Designing a minibinder against a DUF4430 domain-containing protein

The binder covers a patch of helices and loops on a DUF4430 domain-containing protein from Hymenobacteraceae. All structures and binding effects described here are computed, and none has been measured.

Target sequence: MNKIFTLIIILGLTISITKAQGIDALKLSETELPANYKIADKLYCKSIQVATLYNSPQTYSFLLGNMVEKSFQSFESENEKGSVMFITFDKDVSESDSFIEGLIWGSSGKPTKAHPEEFLAKGNTLVIWSFERKSPIKDLSKDKVTKNL

Starting sequence of the 94-residue minibinder: NKIVKILLKLYKILIKILKKVIKKAKKQGYSKENIEILEDELEDLKDVRKELKKKGTKDTAKKAKRFIKSNFLALSYIAKIIASGEKIEFFSDN

Computed backbone of the complex, before any changes:
């Protein structure tokens, strides 16, 4: 009798631990970088909307919920510099996809010079890529994120 | 269309505010890259307003209405930081 109850508790704890992998599982490691790239400690936003959202996520909490965690990873090469930003919220933000499109891309509905960022919203996680349109490291980061999110 | 007329006025206000923000950011020594981000946004606001004037359709107004809210919030945040004398690092550089 008590063995079954104990097993249910252990399974519940195991599920909770698995969910705690978080943002770090979405990042590229140094061994995953092409030789011509290095990780940088600077944040490279390319629009005021993304700069506001990452630096002050509470500005949009009335629609996205409260930020739980944020982190970024920045990359440099001879030809480019850019960042991927990760923000987790206390609610499912994938249903806010239309608002996030309007926030990031405005009336165009797609990336432009003034709003060049791209995003993915899934579950409680928002991922934003601030890179040039053609960027091998952006594509690598997107592959890592889509496999692990 | 009275929604289009309201949006045209709101975008005119946003453009005026952003021009003042750019002027103050230049005086405070913001980098060329940061000023270019602000100037690109200014050109986008002007383009949206120009499109609203030419094609004041329900679809154009709906997109511009959605965008105006996010722009007011972002611009208010940026203006507050610049007014305080703090520096917004679009690129976290010295």
């Amino acid at each position: 009798m008590n063995k079954i109850f104990t097993l249910i508790i252990i399974l519940g704890l195991t599920i909770s631990i698995t969910k705690a992998q978080g943002i770090d599982a979405l990042k590229l490691s140094e061994t995953e970088l092409p030789a011509n790239y290095k990780i940088a400690d600077k944040l490279y936003c390319k629009s005021i909307q993304v700069a506001t959202l990452y630096n002050s996520p509470q500005t949009y909490s009335f629609l996205l919920g409260n930020m739980v965690e944020k982190s970024f990873q920045s990359f440099e090469s001879e030809n480019e510099k850019g960042s991927v930003m990760f923000i987790t919220f206390d609610k499912d933000v994938s249903e806010s996809d239309s608002f996030i499109e309007g926030l990031i891309w405005g009336s165009s509905g797609k990336p432009t010079k003034a709003h060049p960022e791209e995003f993915l919203a899934k579950g409680n996680t928002l991922v934003i890529w601030s890179f040039e349109r053609k960027s091998p490291i952006k594509d690598l980061s997107k592959d890592k994120v889509t496999k692990n999110l | 269309n009275k929604i289009v007329k309201i949006l045209l006025k709101l975008y005119k206000i946003l453009i005026k505010i952003l021009k003042k923000v750019i002027k103050k950011a230049k005086k405070q020594g913001y980098s060329k890259e940061n000023i270019e981000i602000l100037e690109d946004e200014l050109e986008d606001l002007k383009d949206v307003r120009k499109e609203l004037k030419k094609k004041g359709t329900k679809d154009t107004a709906k997109k511009a209405k959605r965008f105006i809210k996010s722009n007011f919030l972002a611009l208010s945040y940026i203006a507050k930081i610049i007014a305080s004398g703090e520096k917004i690092e679009f690129f976290s550089d010295n």

Binder helix 2 runs past target K46–Q49 and K113–H115. Helix 3 lies against target I48–F62 and S98–S107, and the binder's C-terminal loop pairs its backbone with target L43 and C45. Each round edits the parent sequence, the best design so far. Residues belong to the binder unless marked as the target's.

Round 1 makes I37->L, D40->N and D93->G, and predicted affinity decreases sharply. L37 still packs against target K46 and S47 and adds I48, while position 93 has no lasting contact either way. Neutral N40 gives up the salt bridge to target K113 and the packing on A114, a plausible cause, although helix 3 also loses hydrogen bonds.

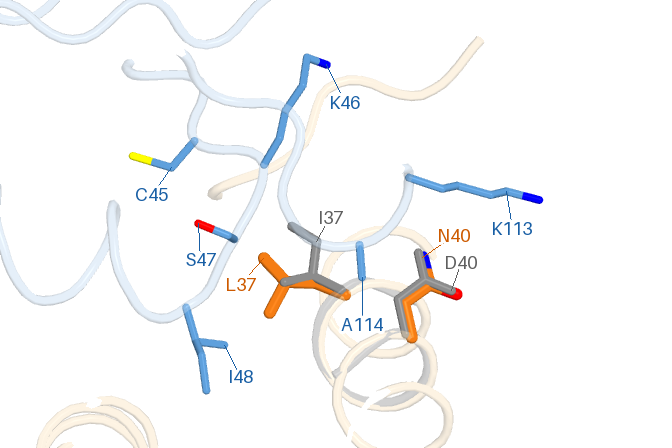
I37->L and D40->N near target K46, S47, I48, K113 and A114, with old side chains gray, new ones orange and target residues blue. Throughout, dashed lines are the polar contacts of just the one model drawn; a bond that most other predictions lack is treated as absent in the text.

With I37->V and R66->M in round 2, predicted binding is about the same. The smaller V37 keeps its contacts. M66 trades a hydrogen bond to target S98 for packing against target F62 and F99, so nonpolar contact may compensate for polar contact here. The parent sequence stays.

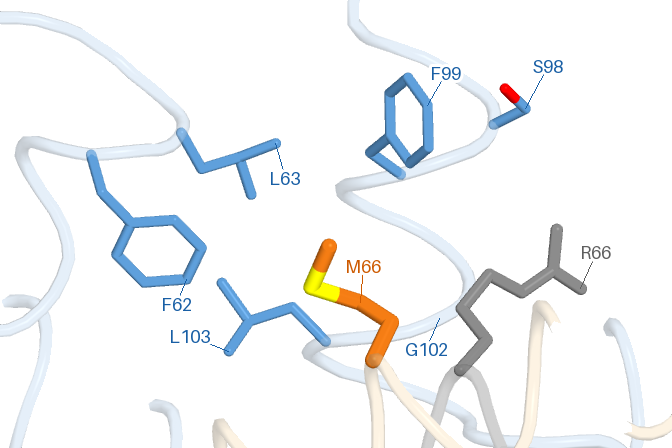
R66->M near target F62, S98, F99 and G102.

Round 3 introduces D40->P and E89->R, and the variant is expected to be a much weaker binder. Position 89 only grazes the target with either residue. P40 still touches target A114, but the salt bridge to K113 disappears again, and proline may also distort helix 2.

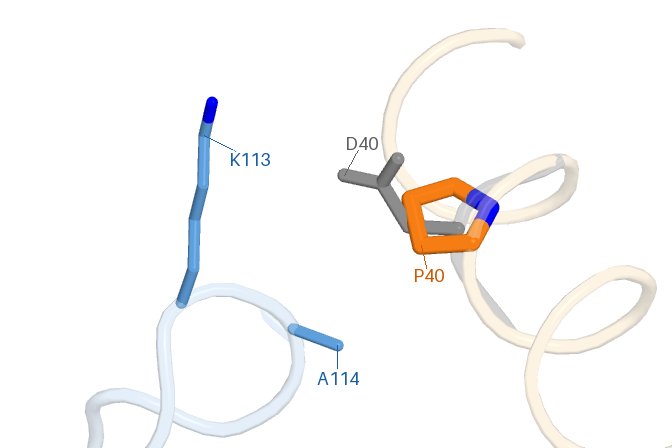
D40->P near target K113 and A114.

Round 4 combines A74->L, Y77->Q and S92->I, giving a design far less likely to bind, by the model. No reliable bound arrangement emerges, so the new contacts are unknown. In the parent sequence, A74 nestles against target I48, Q49 and T52, where leucine may not fit. Glutamine also removes the ring that rests on target T52 and S56.

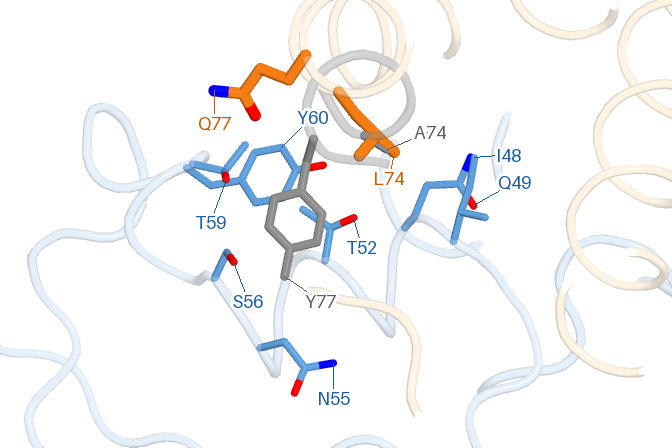
A74->L and Y77->Q near target I48, Q49, T52 and S56.

In round 5, S70->I and F90->D leave predicted affinity essentially unchanged. I70 keeps the backbone hydrogen bond with target Y60 and extends its packing from target L103 to Y60 and G102. D90 loses the backbone pairing with target C45 and the contact with A51. A gain may offset a loss, and neither edit is retained.

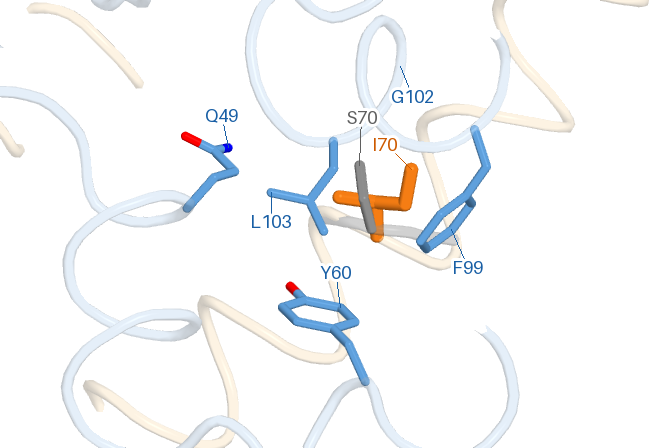
S70->I near target Y60, G102 and L103.

Round 6 tests E41->D, V48->I and Y77->T, and predicted binding is much weaker. The shorter D41 still hydrogen-bonds to target Q49 but no longer to H115. T77 touches target T52 and loses S56, while binder position 48 remains at the margin. Either shortened side chain could explain the drop.

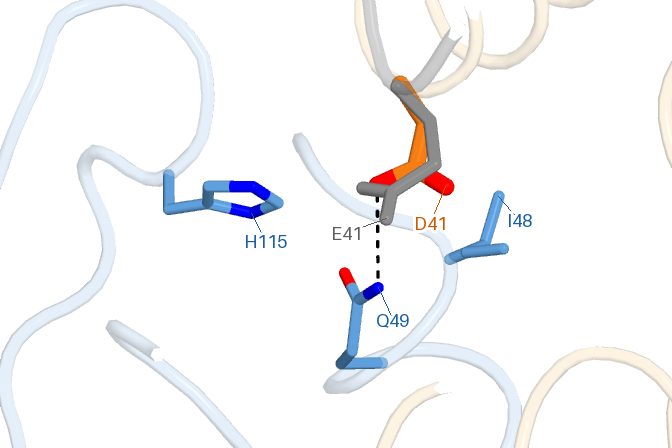
E41->D near target I48, Q49 and H115.

After E41->T and S92->R in round 7, predicted affinity decreases greatly. T41 packs against target I48 but forms no hydrogen bond to Q49 or H115, suggesting that glutamate's reach matters. R92 lies against target K42 and L43 without serine's hydrogen bonds to L43, loosening the loop's attachment.

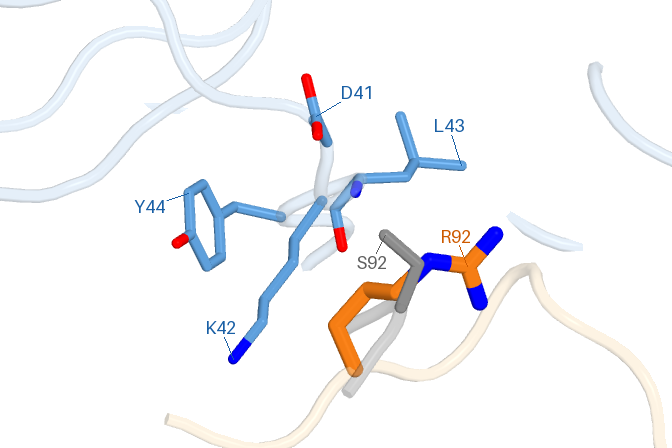
S92->R near target K42, L43 and Y44.

Round 8 applies S70->D, F90->H and F91->M, and a much weaker binder is expected. The model cannot place it with confidence. Since position 90 accepts aspartate in round 5 and F91 makes little contact, suspicion falls on D70, which would put a charge beside nonpolar target L103.

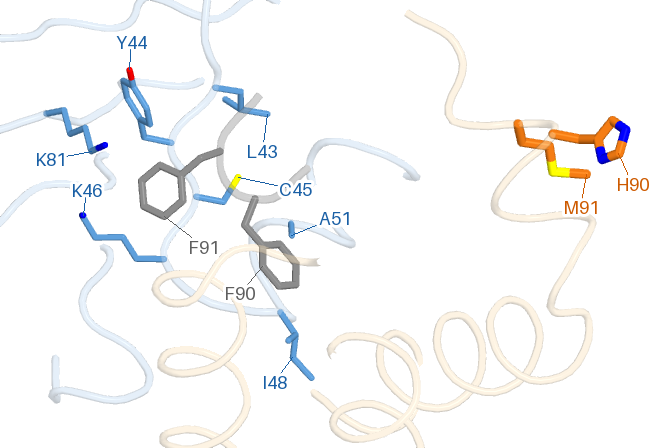
F90->H and F91->M near target L43, C45 and A51, with the variant overlaid on the parent's pose.

The round 9 edits, A74->K, Y77->L and F91->N, make the design far less likely to bind, by the model. Again, there is no dependable complex to inspect. Lysine would bring length and charge into the space alanine occupies against target I48, Q49 and T52, while leucine removes the neighbouring aromatic ring.

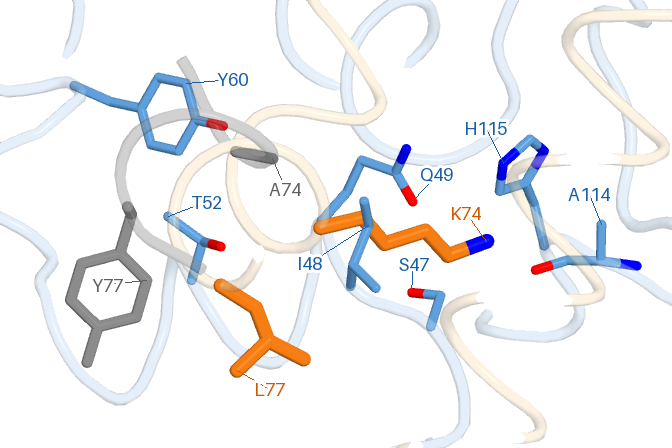
A74->K and Y77->L near target I48, Q49 and T52, with the variant overlaid on the parent's pose.

Round 10 brings I37->V, K54->E and F91->Y, and predicted binding is weaker. V37 keeps its partners, position 54 stays off the interface, and Y91 gains packing against target Y44 and K46. These contacts do not explain the decline, though elsewhere R66 loses its hydrogen bond to target S98 and A74 its contact with target T52.

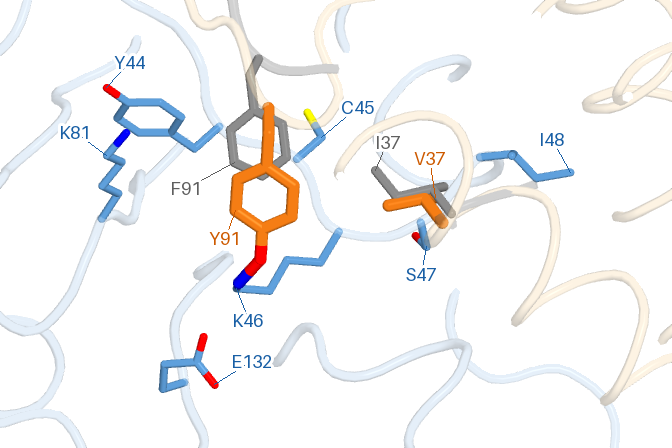
F91->Y and I37->V near target Y44, K46 and S47.

With Y77->F and S92->G in round 11, predicted affinity increases. F77 keeps the ring against target T52 and S56 and adds N55, suggesting that the hydroxyl is dispensable. G92 gives up serine's side-chain contacts but preserves the backbone pairing with target L43. Their contributions cannot be separated, and both edits enter the parent sequence.

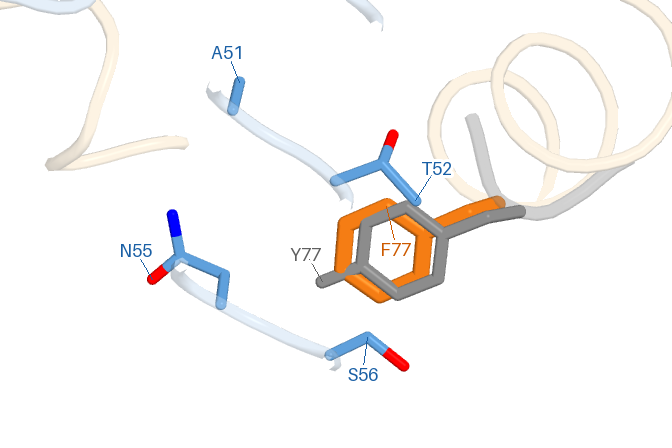
Y77->F near target T52, N55 and S56.

Round 12 makes D44->E and F72->Y, with no clear change in predicted binding. E44 still packs against target A114 and replaces packing on H115 with a hydrogen bond. Position 72 makes no sustained contact with either ring. Neither edit is carried forward.

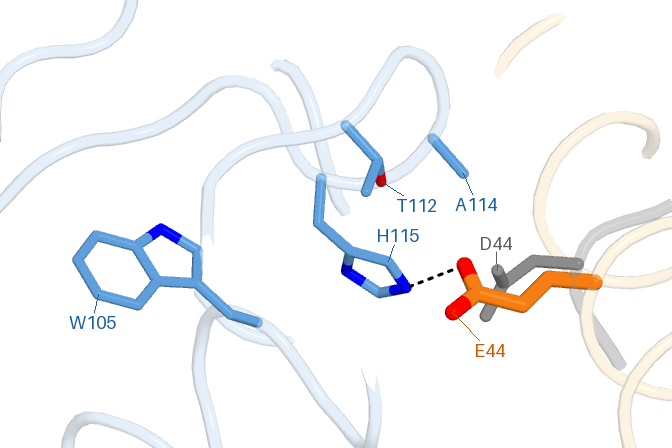
D44->E near target A114 and H115.

Round 13 introduces E33->R, F67->G and E86->G, and this design is expected to be a stronger binder. The edited residues offer little explanation. E33 has already lost its starting salt bridge to target K81, and R33 sits near the like charge of target K46. Position 86 stays out of contact, and G67 gives up packing on target G106 and H115.

Removing that ring may let the helices settle closer: E41 now packs against target H115, V48 meets target S107, and R66 hydrogen-bonds to the backbone of target G106. All three edits join the parent sequence.

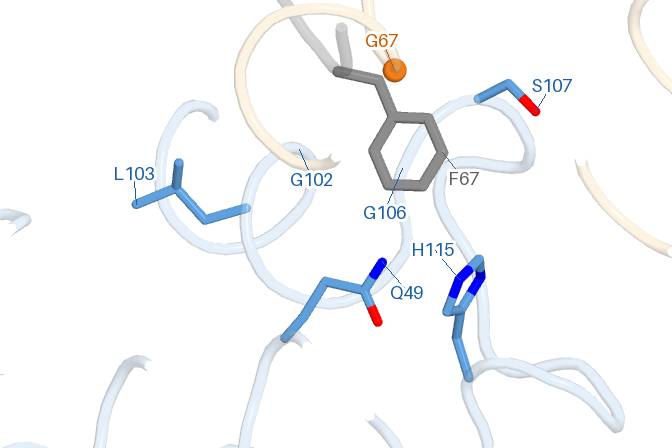
F67->G near target G106, S107 and H115.

In round 14, A74->R and F77->T give far weaker predicted binding. The model finds no trustworthy placement. Threonine at 77 still allows one in round 6, which suggests that bulky arginine beside target I48 and Q49 is the greater disruption.

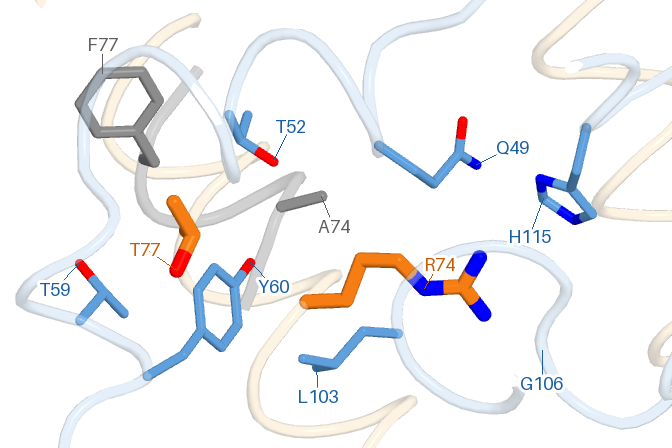
A74->R and F77->T near target Q49, T52 and Y60, with the variant overlaid on the parent's pose.

Round 15 combines K63->F, F77->N and E89->P, and predicted affinity decreases steeply. F63 gains packing on target S107, and P89 only brushes the surface. N77 hydrogen-bonds to target T52 but loses N55 and S56, apparently a poor exchange for the ring. R66 also trades its hydrogen bonds to the target G106 and S107 backbone for a salt bridge to E101.

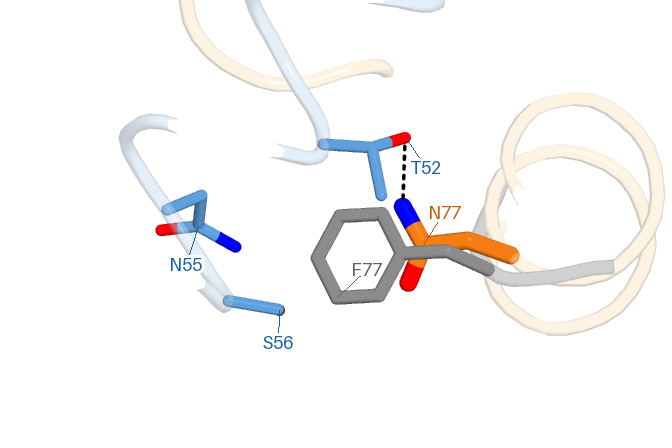
F77->N near target T52, N55 and S56.

The best design overall comes from round 13 and carries E33->R, F67->G, Y77->F, E86->G and S92->G. It is expected to bind more strongly than the start, and its interface is modelled with confidence.

Final sequence: NKIVKILLKLYKILIKILKKVIKKAKKQGYSKRNIEILEDELEDLKDVRKELKKKGTKDTAKKAKRGIKSNFLALSFIAKIIASGGKIEFFGDN

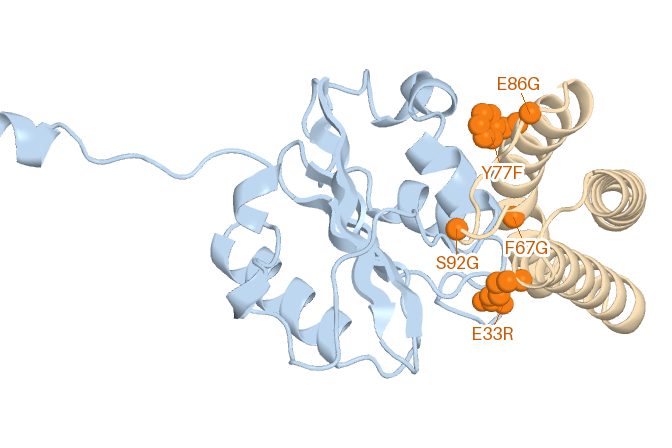
The final complex, with the target pale blue, the binder pale orange and side chains that differ from the start as orange spheres.

On helix 2, the predictions favor an acidic D40 opposite target K113 and an E41 long enough to reach target Q49 and H115. On helix 3, they favor a small A74 against target I48 and Q49, and an aromatic ring at 77, with phenylalanine spanning target T52, N55 and S56. Serine or isoleucine appears to suit position 70, and glycine is accepted at 67. Unedited N71, L73 and I78 complete this face, meeting target Q49, Y60 and I48, respectively. In the loop, glycine at 92 suffices for backbone pairing with target L43.

The predictions argue against removing the charge at 40, shortening 41, enlarging 74, losing the ring at 77, adding charge at 70 or placing a bulky residue at 92. Because every round changes several residues together, each preference remains an inference.